The binder covers a surface of YbeY, an endoribonuclease from Enterobacterales, that runs from a helix across several strands and onto a proline-rich loop. The patch mixes exposed hydrophobic side chains, charged residues and accessible backbone.

The target sequence is: MNQVILNLQVACDSLCGLPHKLTFIRWLKIILYSYHNRKTEITIRLVDENESCALNTQYRNKNYPTNILSFPFTPPTNIKTPLLGDLVICRQIVENEAHKQKKNLELHWAHIVTHGVLHLLGYNHLSNKETKNMNMMEQKIINKLGYHNTNYKKSK

The starting nanobody is: QVQLVESGGGSVQAGGSLRLSCAASGSTFGILYFGWFRQAPGKEREGVAALSARLNRPYYANSVKGRFTVSLDNAKNTVYLQMNSLKPEDTALYYCAAPNSGQGFGDFDDQFSYWGQGTQVTVSA

Computed backbone of the complex, before any changes:
């Protein structure tokens, strides 16, 4: 079984309603299943809107909060590290999106984390082919997580 | 934008120690990673250490592991490289670097976009 190390940082004013660390670890183990012969490490930082906006402004020149920012960590190959990088997730945006889309909140968290980790692994959506490939991987992983029966898809 | 200034280089005999500093200024909010690199005469630049600033956790090239230590002073926005048990093969121009604030989903093959000017370390036999 893959060894997944999660560094969870909670920088939100309120802890109420956030997924537990063990829930994030369960998601990560399934997302990273194909990496079973290597130690992997991810930092997840949970933030409120102000920090999300500040980072989105600094790194993307967009003056608003966003659901997730992904920061891959790929030092030169002569420096070995299990650290894939950092995910910074704004709880308010995730919660508001789930509510607005009438989507199960836990499923939406799992989808956001899956999306962020795929970016850390080098997936992107800069072209139609890359987008299709990434969407296909996201769907496969979400199915493995067992959330397909909690979907609010009629409300989409 | 970020400015990085290295200092602390010099000449030392083998077995000696030096401490390099990398002071960061400008738009330093949210800098997540730092790197130490070196380039010896006639060689390509190589990584020496990398630091996750958020975790305050360093990672080292095998050639320096156990001899070099990276630390971070968040209050001063300064990263240090403590170099102990120096060898002549450690002679190089040493740089620190930090990733560019590009698109938010960086491709880290060229992620170290802010570089200092370098500081020379010379280790005599």
């Amino acid at each position: 079984m893959n060894q997944v190390i999660l560094n969870l940082q909670v920088a939100c004013d309120s802890l109420c309603g956030l997924p537990h660390k063990l829930t994030f670890i369960r998601w990560l183990k399934i997302i990273l299943y194909s990496y079973h012969n290597r130690k992997t490490e991810i930092t997840i930082r949970l933030v409120d809107e102000n920090e999300s906006c500040a980072l989105n402004t600094q790194y993307r020149n967009k003056n608003y909060p966003t659901n997730i920012l992904s920061f891959p960590f790929t030092p030169p190959t002569n420096i070995k590290t299990p650290l894939l990088g950092d995910l910074v997730i704004c709880r308010q945006i995730v919660e508001n999106e789930a509510h607005k889309q009438k989507k199960n909140l836990e499923l939406h968290w799992a989808h956001i984390v899956t999306h962020g980790v795929l970016h850390l692994l080098g997936y992107n959506h800069l072209s139609n082919k890359e987008t299709k490939n990434m969407n296909m991987m996201e769907q496969k992983i979400i199915n493995k997580l067992g959330y397909h029966n909690t979907n609010y898809k009629k409300s989409k | 934008q970020v400015q990085l200034v290295e200092s602390g280089g010099g000449s030392v005999q083998a077995g000696g120690s030096l401490r390099l500093s990398c002071a960061a200024s400008g738009s330093t909010f949210g800098i997540l990673y730092f790197g130490w690199f070196r380039q010896a005469p006639g060689k390509e630049r190589e990584g020496v250490a990398a630091l996750s600033a958020r975790l305050n956790r360093p990672y080292y090239a095998n050639s320096v592991k156990g001899r070099f230590t990276v630390s971070l002073d968040n209050a001063k926005n300064t990263v240090y490289l403590q170099m102990n048990s120096l060898k002549p093969e450690d002679t190089a121009l040493y740089y620190c670097a930090a990733p560019n604030s590009g698109q938010g989903f960086g491709d880290f093959d060229d992620q170290f976009s802010y570089w200092g000017q370098g500081t020379q370390v010379t280790v005599s036999a």

Residues are numbered sequentially along each chain, without an antibody numbering scheme. All structures and rankings here come from computation, and no affinity is measured. Each candidate carries one change to the binder and is compared with the template, the best design so far, beginning with the starting nanobody.

The first candidate, L55F in CDR2, ranks far lower. Binder L55 packs against N7 on a target strand, but with phenylalanine there, no reliable binding pose emerges. The rigid ring may be too bulky for the space that leucine fills.

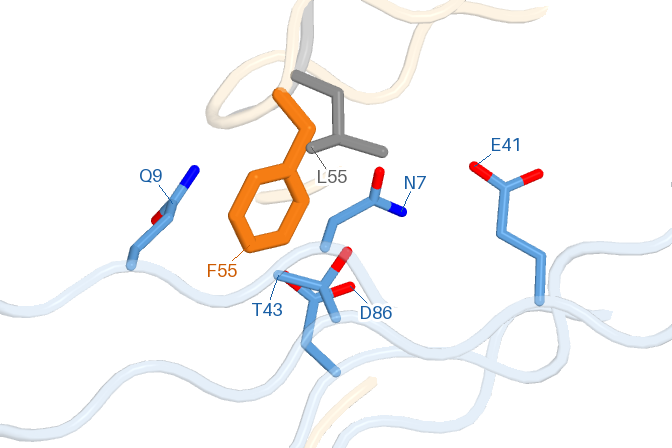
L55F near target N7, Q9, E41 and T43, with the old side chain in gray, the new one in orange and target residues in blue. These views use one predicted model apiece and draw its polar contacts as dashes; the text counts only contacts that most of the models share.

N100D, in CDR3, is computed to be strongly unfavorable. The asparagine only grazes target Y59, yet the aspartate version cannot be placed with confidence. So faint a contact does not explain the drop.

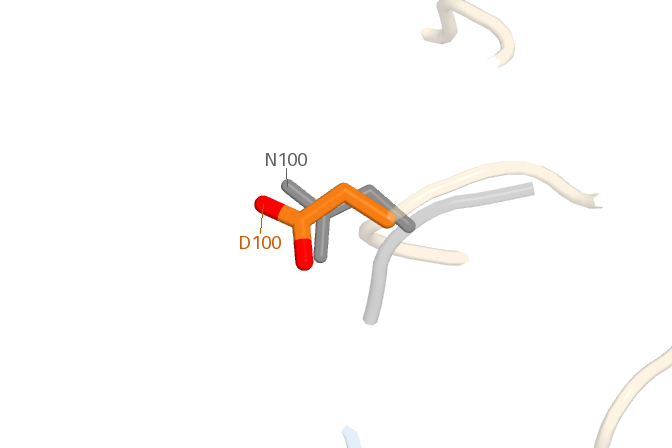
N100D, with no target residue close enough to be drawn.

With F108M, also in CDR3, the design ranks lower. The phenylalanine rests on target P72 and T74, whereas methionine leaves the pose uncertain. A flexible chain is plausibly a poorer partner for proline than a flat ring in this template.

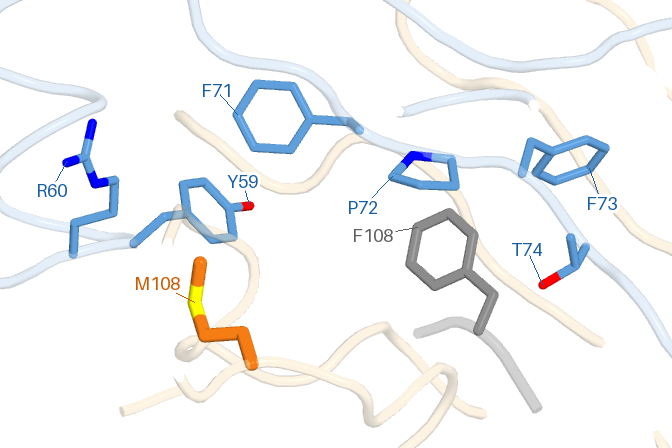
F108M beside target P72, F73 and T74.

L55R ranks far below the template. Leucine's packing on target N7 gives way to a complex that cannot be modelled reliably, even with acidic target E41 nearby. Together with L55F, this suggests a site suited to a modest aliphatic side chain.

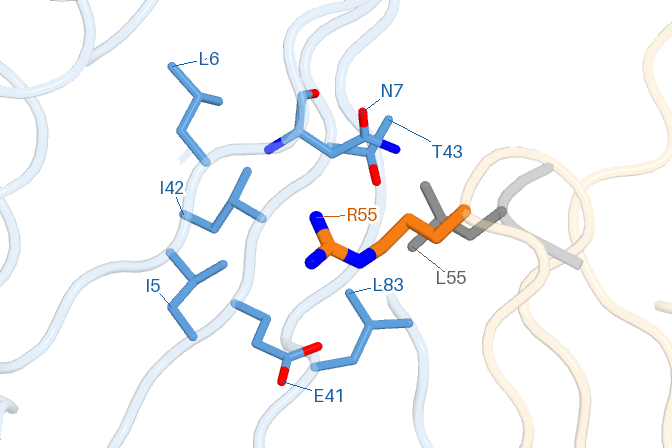
L55R among target N7, E41, T43 and L83.

Y33Q, in CDR1, ranks higher and becomes the template. Tyrosine packs on target P72 and F73 and hydrogen-bonds to the F71 backbone and to D86. Glutamine keeps the F73 packing but bonds to the backbone of P72 and T74. Elsewhere, binder S27 and G30 gain hydrogen bonds to target Q58, and binder F29 reaches target E51. The smaller amide may let CDR1 settle better against the helix.

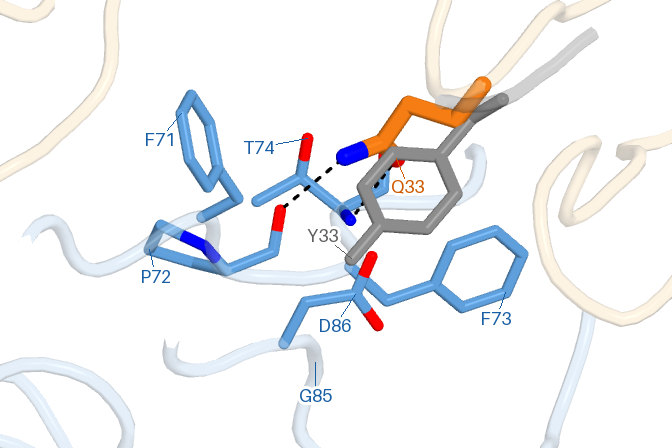
Y33Q with target F71, P72, F73, T74 and D86.

The CDR2 change R54G is computed to be highly unfavorable. Arginine packs on target Q9 and T43 and forms a salt bridge with D86, although it lies near the like charge of target R45. Glycine yields no dependable pose, perhaps because it empties the site and loosens the loop.

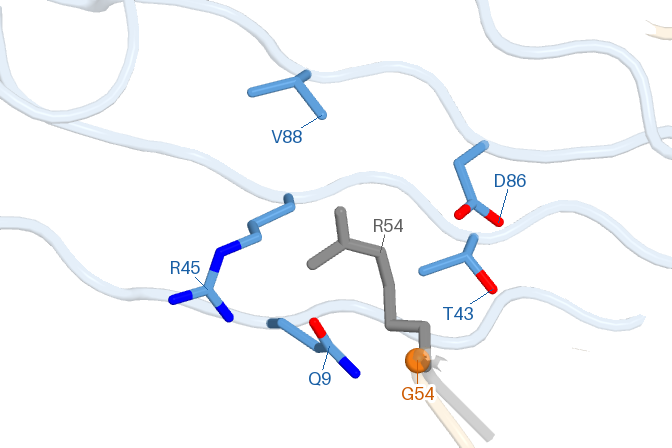
R54G facing target Q9, T43, R45 and D86.

F108L leaves the ranking essentially unchanged and is not kept. In the template that carries Q33, binder F108 no longer holds a steady contact with the target, and leucine makes none either. A position's role can therefore shift after a change elsewhere.

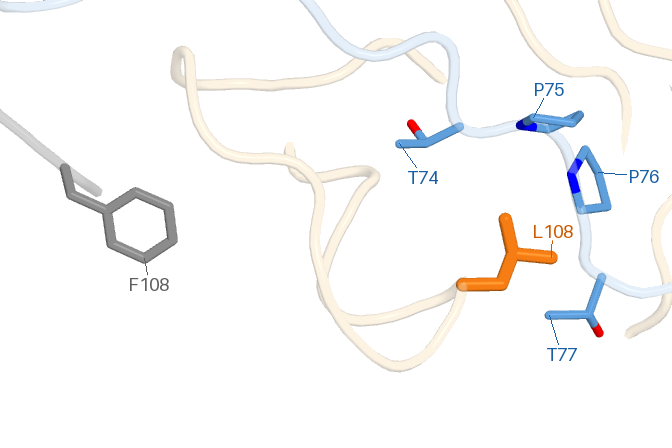
F108L near target T74, P75 and P76.

R54L is computed to be favorable and is carried forward. The salt bridge to target D86 disappears, but so does the positive charge beside target R45. Leucine packs on both residues, its backbone hydrogen-bonds to target Q9, and binder Q33 gains a bond to the target F71 backbone. Filling this site without a charge, which glycine cannot do, seems to be worth more than the salt bridge.

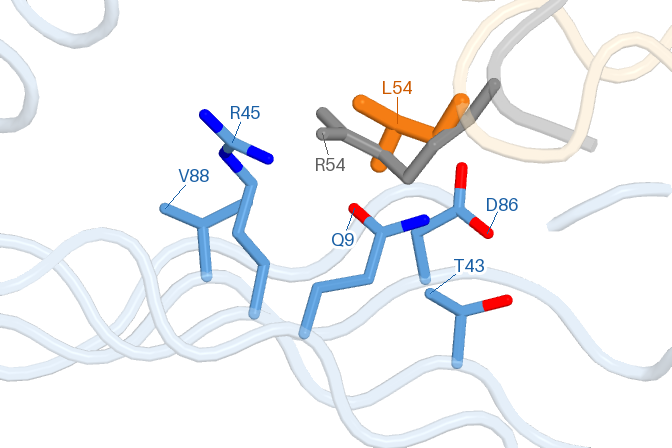
R54L against target Q9, R45 and D86.

The candidate with S52L, in CDR2, ranks much lower. Serine lightly brushes target F73, L83 and D86; leucine packs on F73, but the pose shifts. Binder F29 leaves target E51 and L55 for N61, and binder S27 loses its bond to target Q58. Although binder Q33 gains contacts with target T74, the added bulk appears to pull CDR1 from its place on the helix.

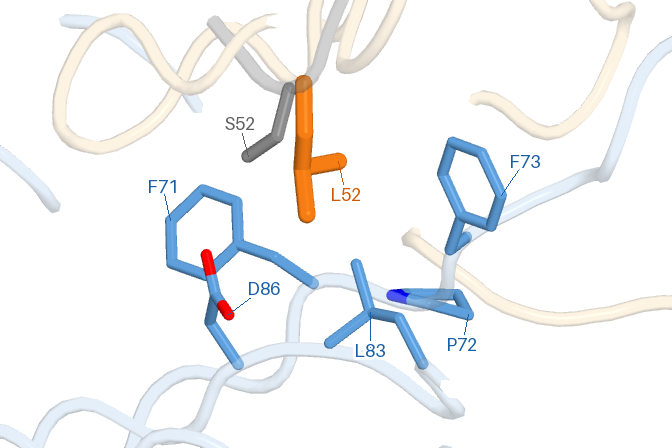
S52L beside target F73, L83 and D86.

P99T, in CDR3, also ranks far lower. Proline has only a marginal contact with target Y59, and threonine gives no trustworthy pose. The contacts offer little explanation, though proline's constrained backbone may help shape the loop.

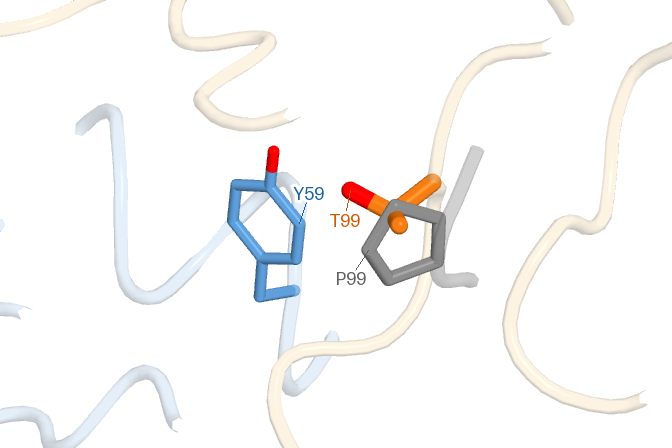
P99T near target Y59.

For Q33K, the computed effect is strongly unfavorable. Glutamine hydrogen-bonds to the backbone of target F71 and P72 and packs on F73, while the lysine variant has no convincing placement. A charged amine is probably costly to enclose against this largely nonpolar stretch.

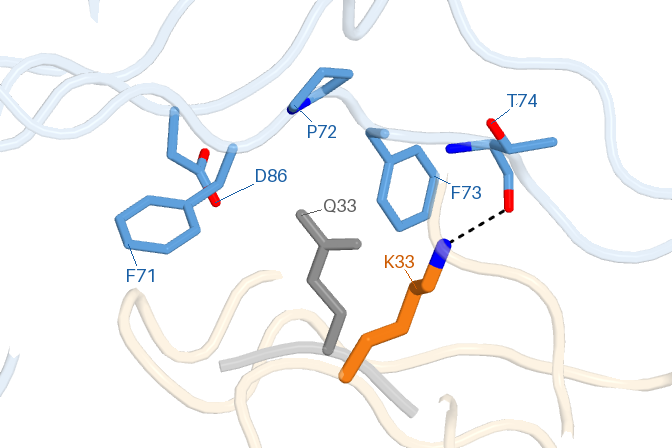
Q33K with target F71, P72 and F73.

L54E ranks far beneath the template. Leucine's packing on target R45 and D86 and its backbone bond to Q9 give way to an unresolved pose. Glutamate could pair with R45, but would also face acidic D86. Either charge at binder position 54 meets a like charge, which may be why leucine fares best of those tried.

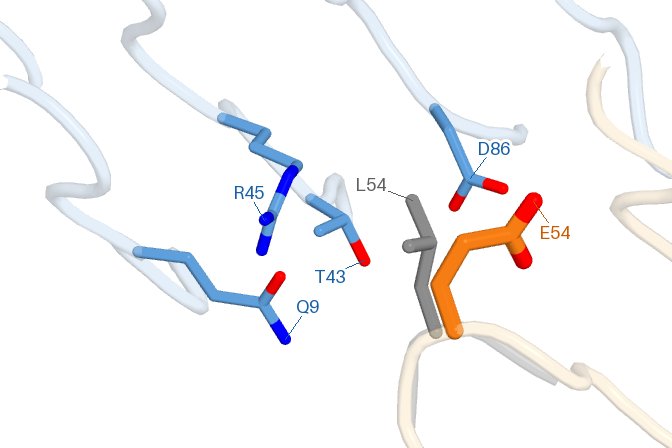
L54E near target Q9, R45 and D86.

D109P, in CDR3, ranks higher and joins the template. Neither aspartate nor proline touches the target steadily. However, the backbones of binder Q103 and F105 gain hydrogen bonds to target T74, while binder Q103 leaves target S70 and binder Q33 loses its bond to target F71. Proline likely acts indirectly, favoring a loop shape that presents the backbone to T74.

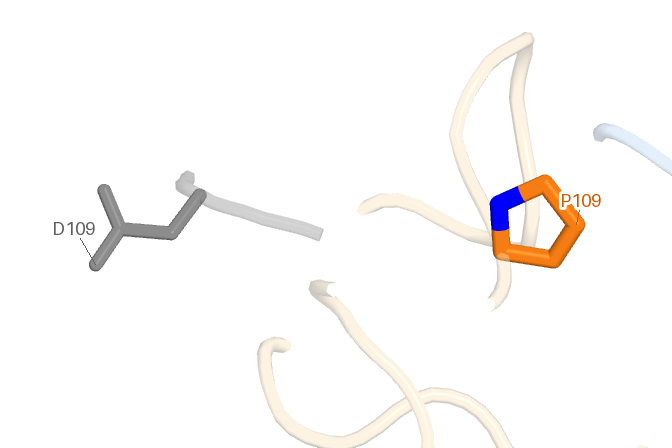
D109P, with no target residue within drawing distance.

G104T is computed to be unfavorable. Glycine skims target P72 and T74, and threonine makes no lasting contact. Binder Q33 regains its bond to target F71, but the bonds from binder Q103 and F105 to target T74 vanish. This part of CDR3 may need a backbone geometry that a branched residue resists.

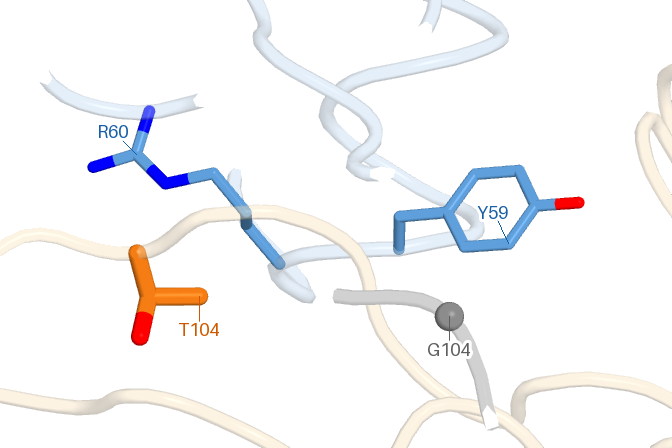
G104T with target Y59 and R60.

Changing the binder's own Y59 in CDR2, Y59N, gives a candidate that ranks lower. Tyrosine spans target F73, T81 and L83, whereas asparagine packs on and hydrogen-bonds to T81 alone. The new bond apparently cannot make up for the lost hydrophobic coverage.

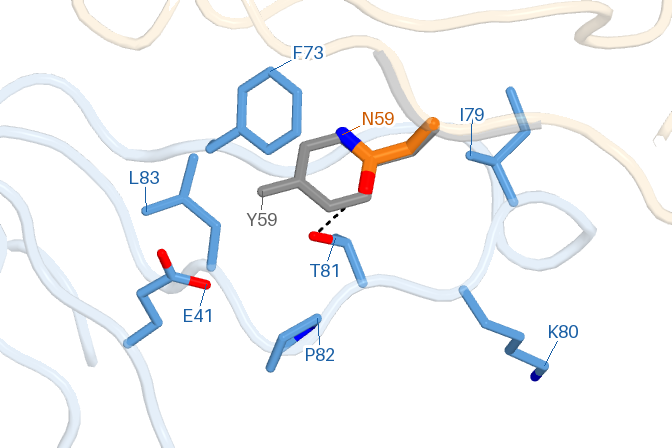
Binder Y59N among target F73, T81 and L83.

S27Q, in CDR1, ranks about level with the template and is not adopted. Serine's hydrogen bond to target Q58 dwindles to a slight touch, while binder F29 gains packing on target A54. Either the bond matters little or the two effects offset each other.

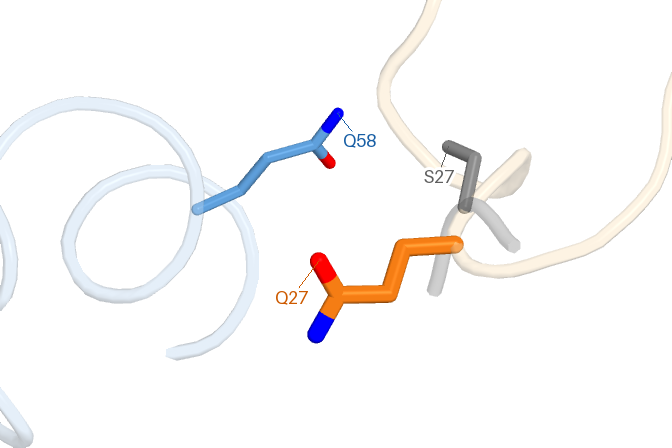
S27Q beside target Q58.

With Q33E, the candidate ranks lower. Glutamate still packs on target F73 but loses glutamine's bond to the P72 backbone, and binder Q103, F105 and G106 lose bonds to target T74. The two side chains are similar in shape, but a carboxylate cannot donate a hydrogen bond to a backbone carbonyl, a likely reason for the difference.

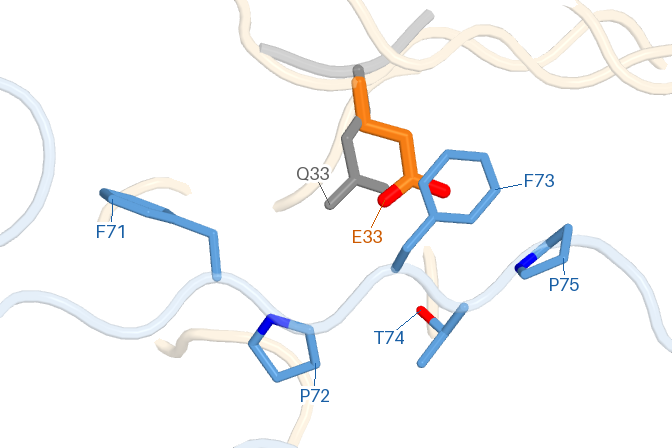
Q33E with target P72, F73 and T74.

The best design overall combines Y33Q, R54L and D109P. It ranks far higher than the starting nanobody, and its interface is predicted with confidence.

Its sequence is: QVQLVESGGGSVQAGGSLRLSCAASGSTFGILQFGWFRQAPGKEREGVAALSALLNRPYYANSVKGRFTVSLDNAKNTVYLQMNSLKPEDTALYYCAAPNSGQGFGDFPDQFSYWGQGTQVTVSA

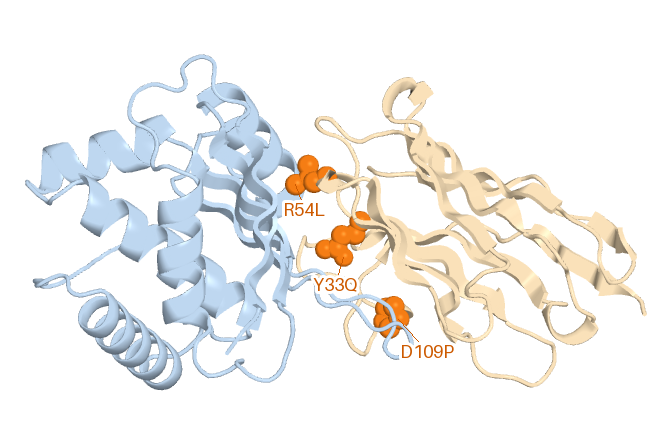
The final complex, with the target in pale blue, the binder in pale orange and side chains that differ from the start as orange spheres.

At the center of this surface, the predictions favor a binder that covers target F73 and hydrogen-bonds to the backbone around it. That means a neutral amide at binder position 33, ahead of tyrosine or either charge, a small residue at 52, and a broad aromatic ring at 59 reaching target F73, T81 and L83. Against the strands, leucine is preferred at both 54 and 55, the first lying across target R45 and D86 and the second on N7, T43 and L83.

In CDR3, shape seems to count most. The predictions favor prolines at 99 and 109, asparagine at 100 and glycine at 104, with the backbone of binder residues 103, 105 and 106 bonding to target T74. Around the edges, binder F29 and L32 pack on the helix, the CDR1 backbone bonds to target Q58, binder R57 pairs with target E41, and framework F37 and G47 meet target P76 and N78, although these binder positions are untested. Binder positions 27 and, once Q33 is present, 108 tolerate the replacements tried. The changes to avoid, by these predictions, are a charge at 33, 54, 55 or 100, added bulk at 52, 55 or 104, and the loss of side-chain packing at 54 or 59.